Substitutions in a minibinder against small ribosomal subunit protein uS11c

Target uS11c sequence: MKSIHRINNALLYIQSTFNNTLITVTDFQGKALYWSSSGVNGFKGSKKNTPFAAQITAEKIALKSLQRGINYVELLINGPGSNRDIVINTLQLKGLNIILIKDVTSLPHNGCRPPKKRRI

Starting binder: PSEAYLRAQRIRFGRLARRLMRAVDKYNREYEEEVEEIEESGLGEKEKKRRIQRALQKMIDNIDRFFEENPEIFRQMILFYRNYQ

Predicted complex (target, then binder):
Amino acid sequence: MKSIHRINNALLYIQSTFNNTLITVTDFQGKALYWSSSGVNGFKGSKKNTPFAAQITAEKIALKSLQRGINYVELLINGPGSNRDIVINTLQLKGLNIILIKDVTSLPHNGCRPPKKRRI
Amino acid sequence: PSEAYLRAQRIRFGRLARRLMRAVDKYNREYEEEVEEIEESGLGEKEKKRRIQRALQKMIDNIDRFFEENPEIFRQMILFYRNYQ
């Protein structure tokens, strides 16, 4: 009999701003499963955008993911990179296997070019 | 799917993602303001901790409700994930 062990995969949407880090975990059907942020982890004001706050947020997500049997994750990252690497490294160190990373920061939103772009 | 469709999906996802973070930041700010008021009160420390825990749970509940009321954000995320290189 072949193994019937199921590895639950999830998509982690990481939204990083200068004021907060939010990590939302969804399944691949588009259902939000759980989330964490630097604010909910007790960091306030300027401390919410520190590397340590991002590390703690990622640790909480990794713990919750592993408790639910989610071992393999794919990342969507939206935001500046100052805390991005810390989140990625923390998720890996806590035992998640990162299958792929897509950086969606700065996607074009008005088409390929503006009609009257300065900088001709 | 057409190039115009894919671009529209990316734009829609971006707007929804910004709306999500704005809501989270709003509820977090309200929580921080409430905690500040509790800390400045004349309440005993045990009562302060109970009220701060209630304020934290209120923030969590508001954010959870926002997720429940805006499921299209996460469906759009999956569509974008499948199409984005």

All structures and binding effects here are computed estimates that have not been tested experimentally.

1. The first variant carries I78→L and Y81→L in the binder's third helix. I78 rests against target F28, while Y81 contacts target L11, F28, E74, L100 and K102, hydrogen-bonding to E74 and K102. With both substitutions, the binder ends up binding worse in the prediction. L78 moves to target G30 and L81 reaches only target L76, so losing the tyrosine's ring and hydrogen bonds may be the cost.

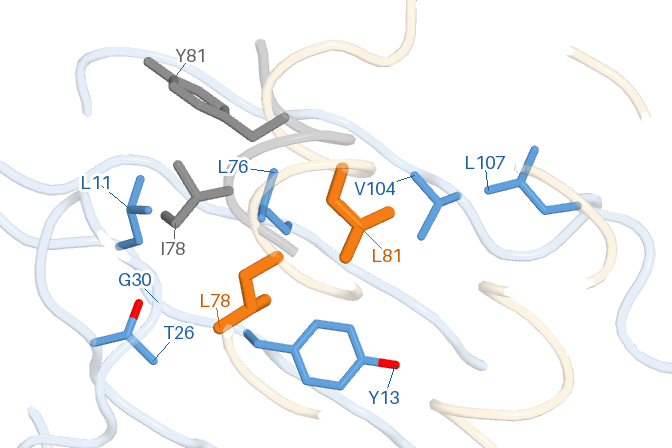
Y81→L and I78→L near target L11, G30 and L76, with old side chains gray, new ones orange and target residues blue. Each close-up shows one of several predicted models, with close polar atoms joined by dashes; some don't hold up in repeat predictions, and the text doesn't count them.

2. I60→F and F74→H alter binder residues that cover target W35 and V40, and target T24, T26, G30 and A32, respectively. Provided both are present, the binder's hold is predicted to loosen sharply. No reliable bound arrangement emerges, leaving extra bulk at 60 and polarity at 74 as guesses.

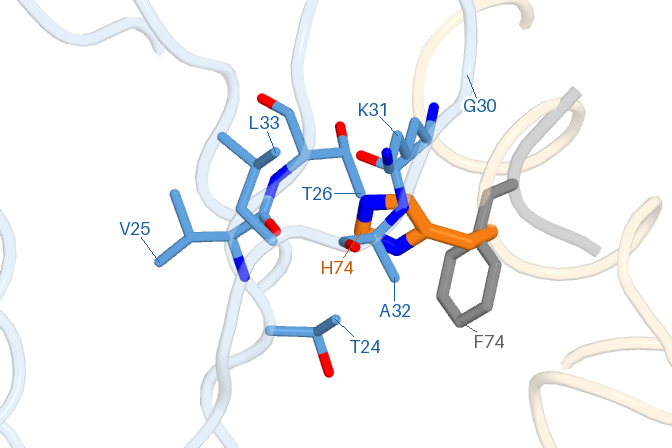
F74→H, overlaid on the earlier pose, near target T24, T26 and A32.

3. F67→S and F80→I remove binder rings lying against target T24 and W35, and target V104 and L107, respectively. The thing to know about this pair is that it greatly weakens the modeled interaction. S67 only grazes target A32 and I80 makes no lasting contact, probably leaving nonpolar surface uncovered.

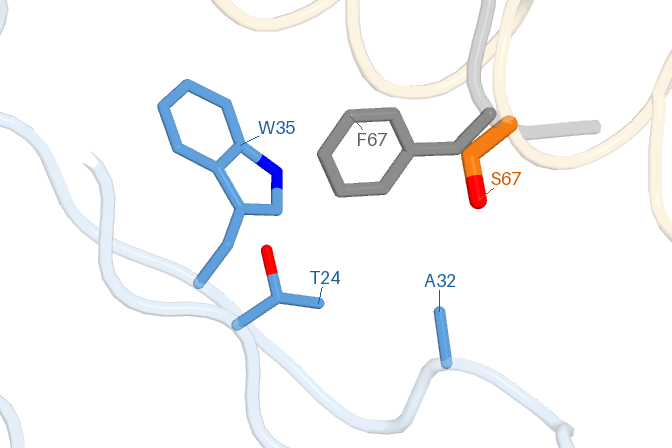
F67→S beside target T24, A32 and W35.

4. Next come F13→E and I60→Q. Binder F13 sits against target Y13, and I60 against target W35 and V40. This variant's predicted grip is much looser than before. E13 merely brushes target S106, and Q60 keeps V40 but loses W35. Long polar side chains are probably poor partners for these aromatic rings.

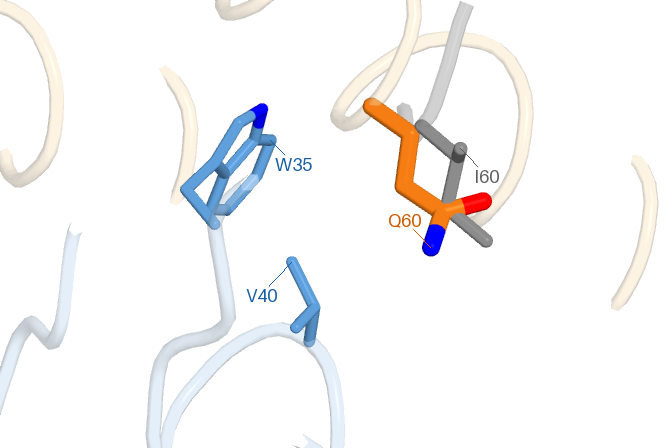
I60→Q beside target W35 and V40.

5. I60→T and F80→M revisit the binder's contacts with target W35 and V40, and target V104 and L107. The variant is predicted to be roughly affinity-preserving, and the parent sequence stays. T60 still meets W35, perhaps because threonine shares isoleucine's branched shape. M80 only skims target K102 and V104, suggesting that a ring at 80 is dispensable.

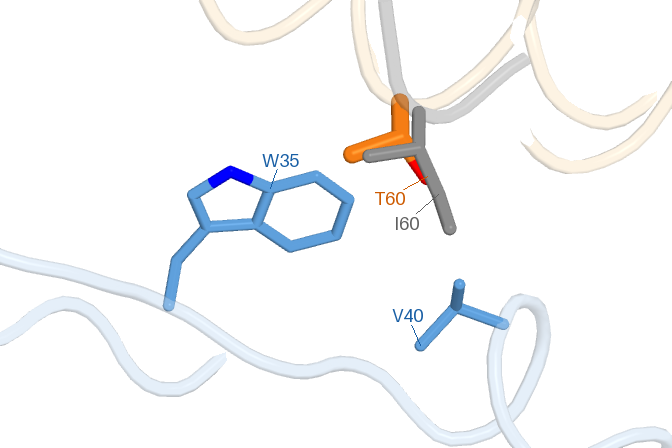
I60→T beside target W35 and V40.

6. R10→Y and N28→S fall in the binder's first helix. R10 has no consistent partner, and N28 lightly touches target N20, G39, V40 and K48. Where both are made, predicted affinity climbs, and this becomes the parent sequence. Y10 lies against target L107 and P108 and hydrogen-bonds to the L107 backbone, while S28 remains peripheral. The tyrosine's new foothold is a plausible reason, though neither substitution is tried alone.

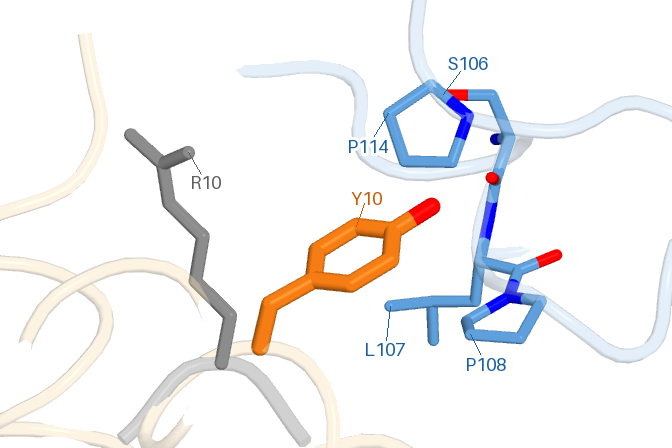
R10→Y beside target L107 and P108.

7. V24→Y and F80→W enlarge binder residues that touch target L22 and V104, respectively. As for this pair, the binder ends up binding far worse in the model. Y24 adds hydrogen bonds to target N20, S37 and G39, and W80 keeps V104, but binder I60 loses target V40. The added bulk may disturb neighboring packing, though the contacts don't explain so large a drop.

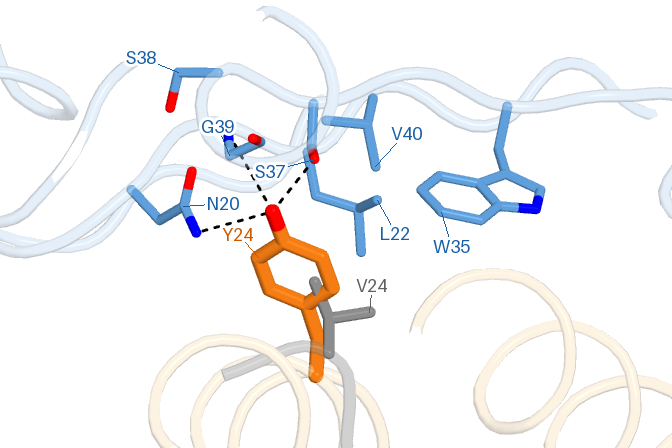
V24→Y among target N20, L22, S37 and G39.

8. Binder R18, which grazes target Q15 and H109, takes R18→K, alongside Y81→F at the tyrosine that hydrogen-bonds to target E74 and K102. With both present, the binder's hold is expected to loosen greatly. K18 still grazes Q15, while F81 touches target L76 and K102 but loses L11, F28 and both hydrogen bonds. The missing hydroxyl may have helped seat the ring.

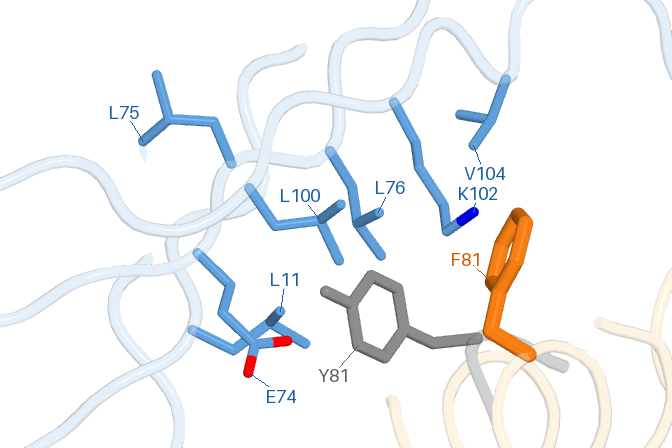
Y81→F near target E74, L76 and K102.

9. G14→A changes a binder position without a stable contact, and Y81→R replaces the ring amid target L11, F28, E74, L76 and K102. The pair strongly weakens the predicted interaction. A14 meets target P108, and R81 forms a salt bridge with E74 while keeping L11 and F28. Charge pairing may not make up for the ring, or the new methyl at 14 may be unwelcome.

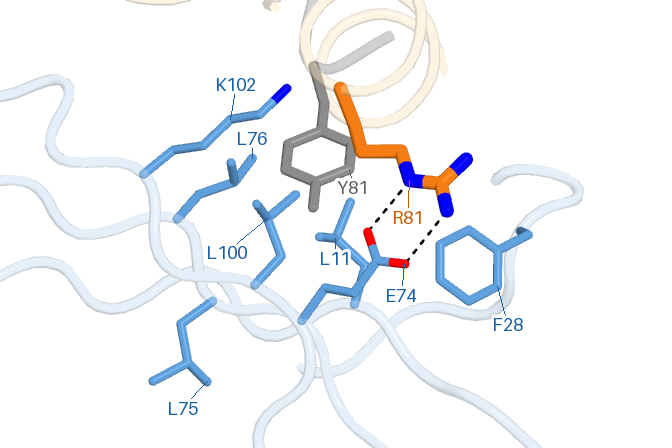
Y81→R near target L11, F28 and E74.

10. F67→A shortens the binder's contact with target T24, A32 and W35, and Y81→W enlarges the ring beside target L11, F28 and E74. The variant's computed grip is far looser than before. W81 retains the tyrosine's partners and adds target L100, whereas A67 loses hold of the target. As in variant 3, emptying position 67 is a likely cause.

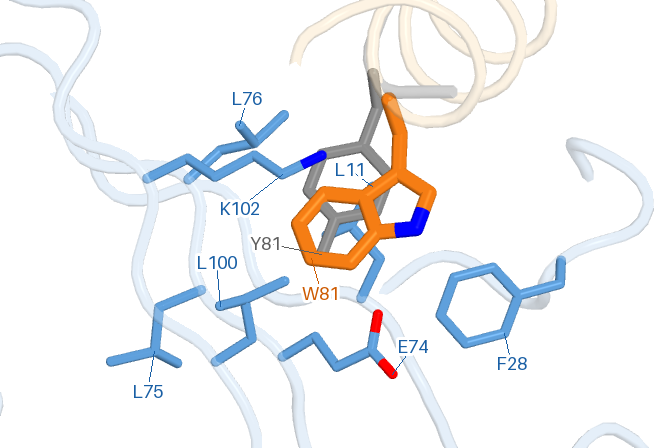
W81, from Y81→W, among target L11, F28, E74 and L100.

11. V35→L changes the binder residue against target K44, and F67→L the one spanning target T24, A32 and W35. The model marks this variant as affinity-lowering. L35 hardly reaches K44, and L67 keeps only W35. The loss is milder than in the variants with serine or alanine at 67, consistent with leucine partly filling the ring's space.

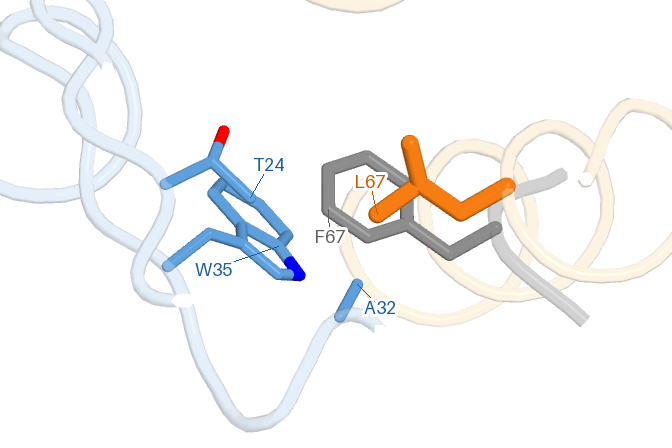
F67→L beside target T24, A32 and W35.

12. Y10→G removes the binder side chain on target L107 and P108, while F74→Y adds a hydroxyl to the ring over target T24, T26, G30 and A32. Where both are made, modeled affinity falls steeply. Y74 keeps those partners, but G10 holds none. Losing that foothold, together with glycine's tendency to destabilize helices, could account for it.

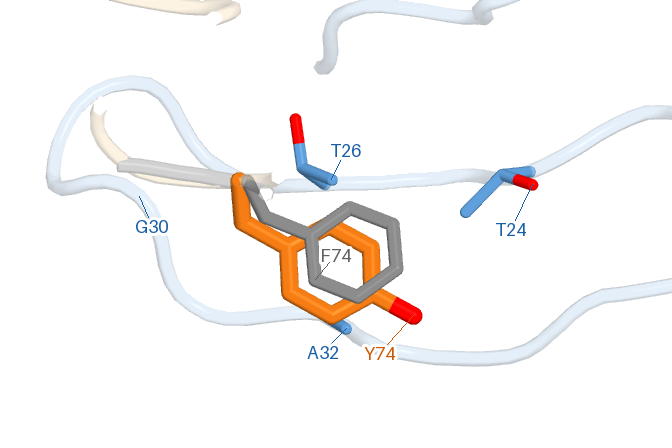
F74→Y over target T24, T26, G30 and A32.

13. This variant combines E32→R and I60→S. Binder E32 touches target K44, hydrogen-bonds to the G45 backbone and pairs with K48, while binder I60 touches target V40. The binder ends up with far worse predicted binding. R32 only brushes target G39, and S60 target W35. Arginine is probably repelled by the lysines, and serine lacks the branching of isoleucine or threonine.

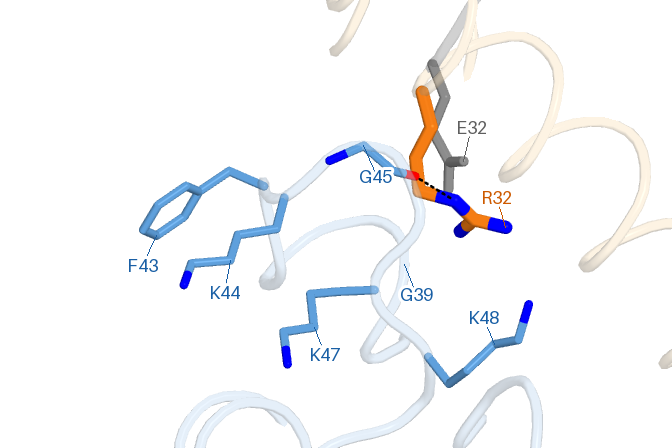
E32→R near target K44, G45 and K48.

14. L16→F and I73→E alter binder residues with no persistent target contacts. Provided both are present, the binder's hold is predicted to tighten, making this the parent sequence. Neither new residue engages the target, but the binder shifts: its F74 gains target Y13 and its R75 gains target Q29 and G30, while its F13 leaves Y13. The effect seems indirect, perhaps through how the helices settle together.

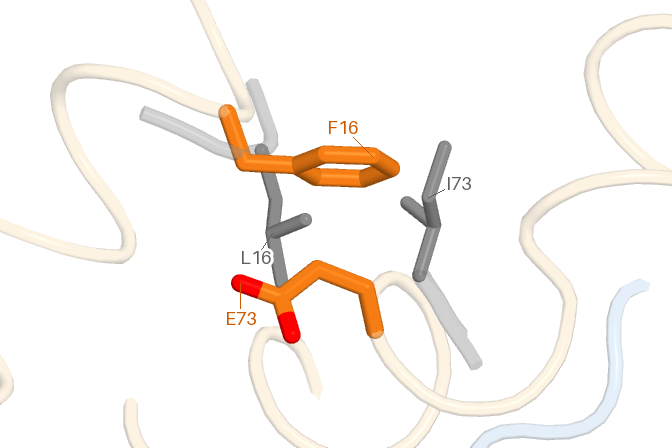
L16→F and I73→E, with no target residue close enough to draw.

15. S28→P replaces the binder serine that now hydrogen-bonds to target N20, and R29→K changes a neighbor without a regular partner. The thing to know is that the pair greatly weakens the computed interaction. P28 lies against target G39 without that bond, and K29 grazes target K48. Proline probably distorts the first helix.

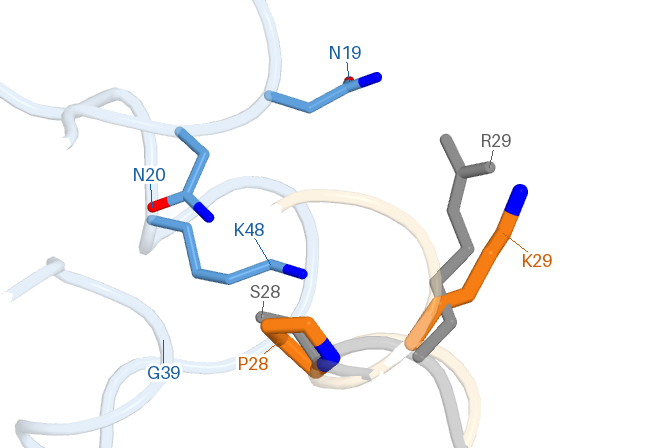
S28→P and R29→K near target N20, G39 and K48.

16. L20→N changes the binder's contact with target L22, and R29→A trims a side chain that stays largely clear of the target. This variant's predicted grip is looser than before. N20 of the binder just reaches target Q15, A29 remains unengaged, and binder V24 also loses L22. A polar amide likely breaks up this nonpolar cluster.

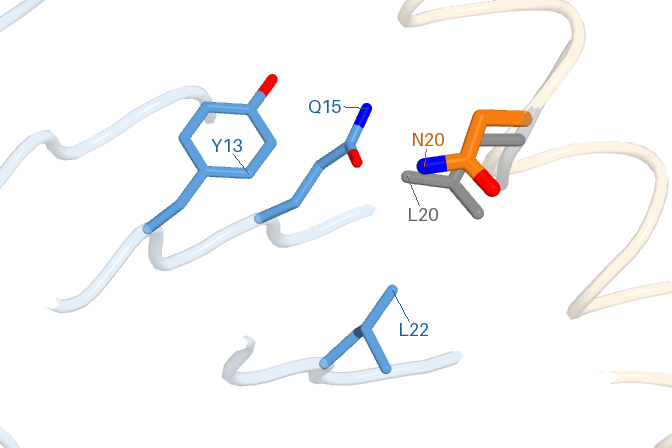
L20→N near target Q15 and L22.

17. M77→I and I78→G affect binder residues that both touch target Y13, with I78 also reaching target T26, G30 and L76. The variant is predicted to be strongly affinity-lowering. The binder repositions, with I77 against target L76 and G78 scarcely meeting target F28. Glycine probably leaves a gap and loosens the helix.

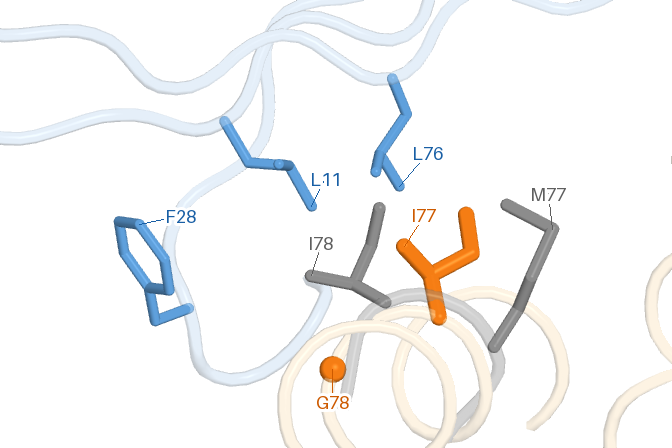
I78→G and M77→I near target L11, F28 and L76, with the old binder overlaid on the new pose.

18. S28→T alters the binder's hydrogen-bond partner for target N20, and Y84→H changes a residue that no longer holds the target. Where both are made, predicted affinity is roughly preserved, and the parent sequence stays. T28 trades that bond for contact with target K48, and H84 skims target K102. The N20 bond therefore seems replaceable.

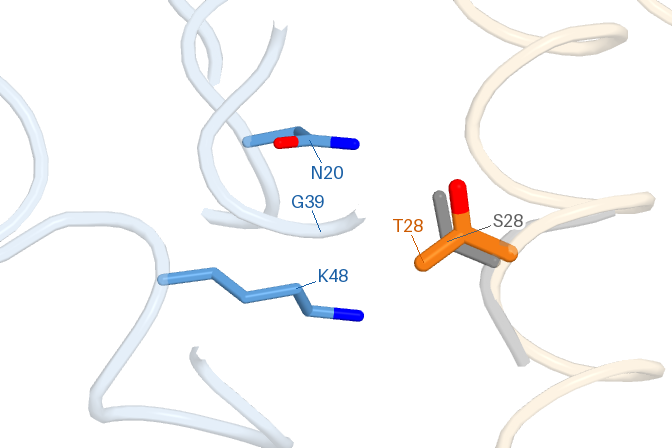
S28→T near target N20, G39 and K48.

The best design is variant 14, which carries R10→Y, L16→F, N28→S and I73→E and is predicted to bind far better than the starting binder.

Final binder: PSEAYLRAQYIRFGRFARRLMRAVDKYSREYEEEVEEIEESGLGEKEKKRRIQRALQKMIDNIDRFFEENPEEFRQMILFYRNYQ

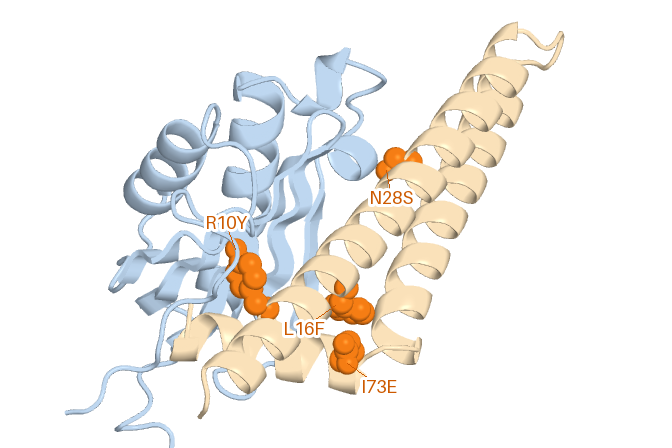
The final complex, with the target pale blue, the binder pale orange and side chains that differ from the start as orange spheres.

The predictions favor broad nonpolar coverage of this target, though paired substitutions leave individual contributions uncertain. Binder L20, M21 and V24 cover target L22. Target W35 and V40 suit a branched residue at binder 60, and the surface around target T24, T26 and A32 suits phenylalanines at binder 67 and 74, with isoleucine at 78. Binder 32 is best kept acidic, facing target K48, and binder 28 small and polar.

Tyrosine is favored at binder 10 and 81, although both were probed before the binder shifted. In the final model, Y10 is no longer a main contact, Y81 lies against target Y13 and V104, and binder R82 takes over target L11, F28, E74 and K102. The predictions argue against shrinking the central nonpolar side chains, adding bulk at 24, putting positive charge at 32, or placing proline or glycine in the contact helices.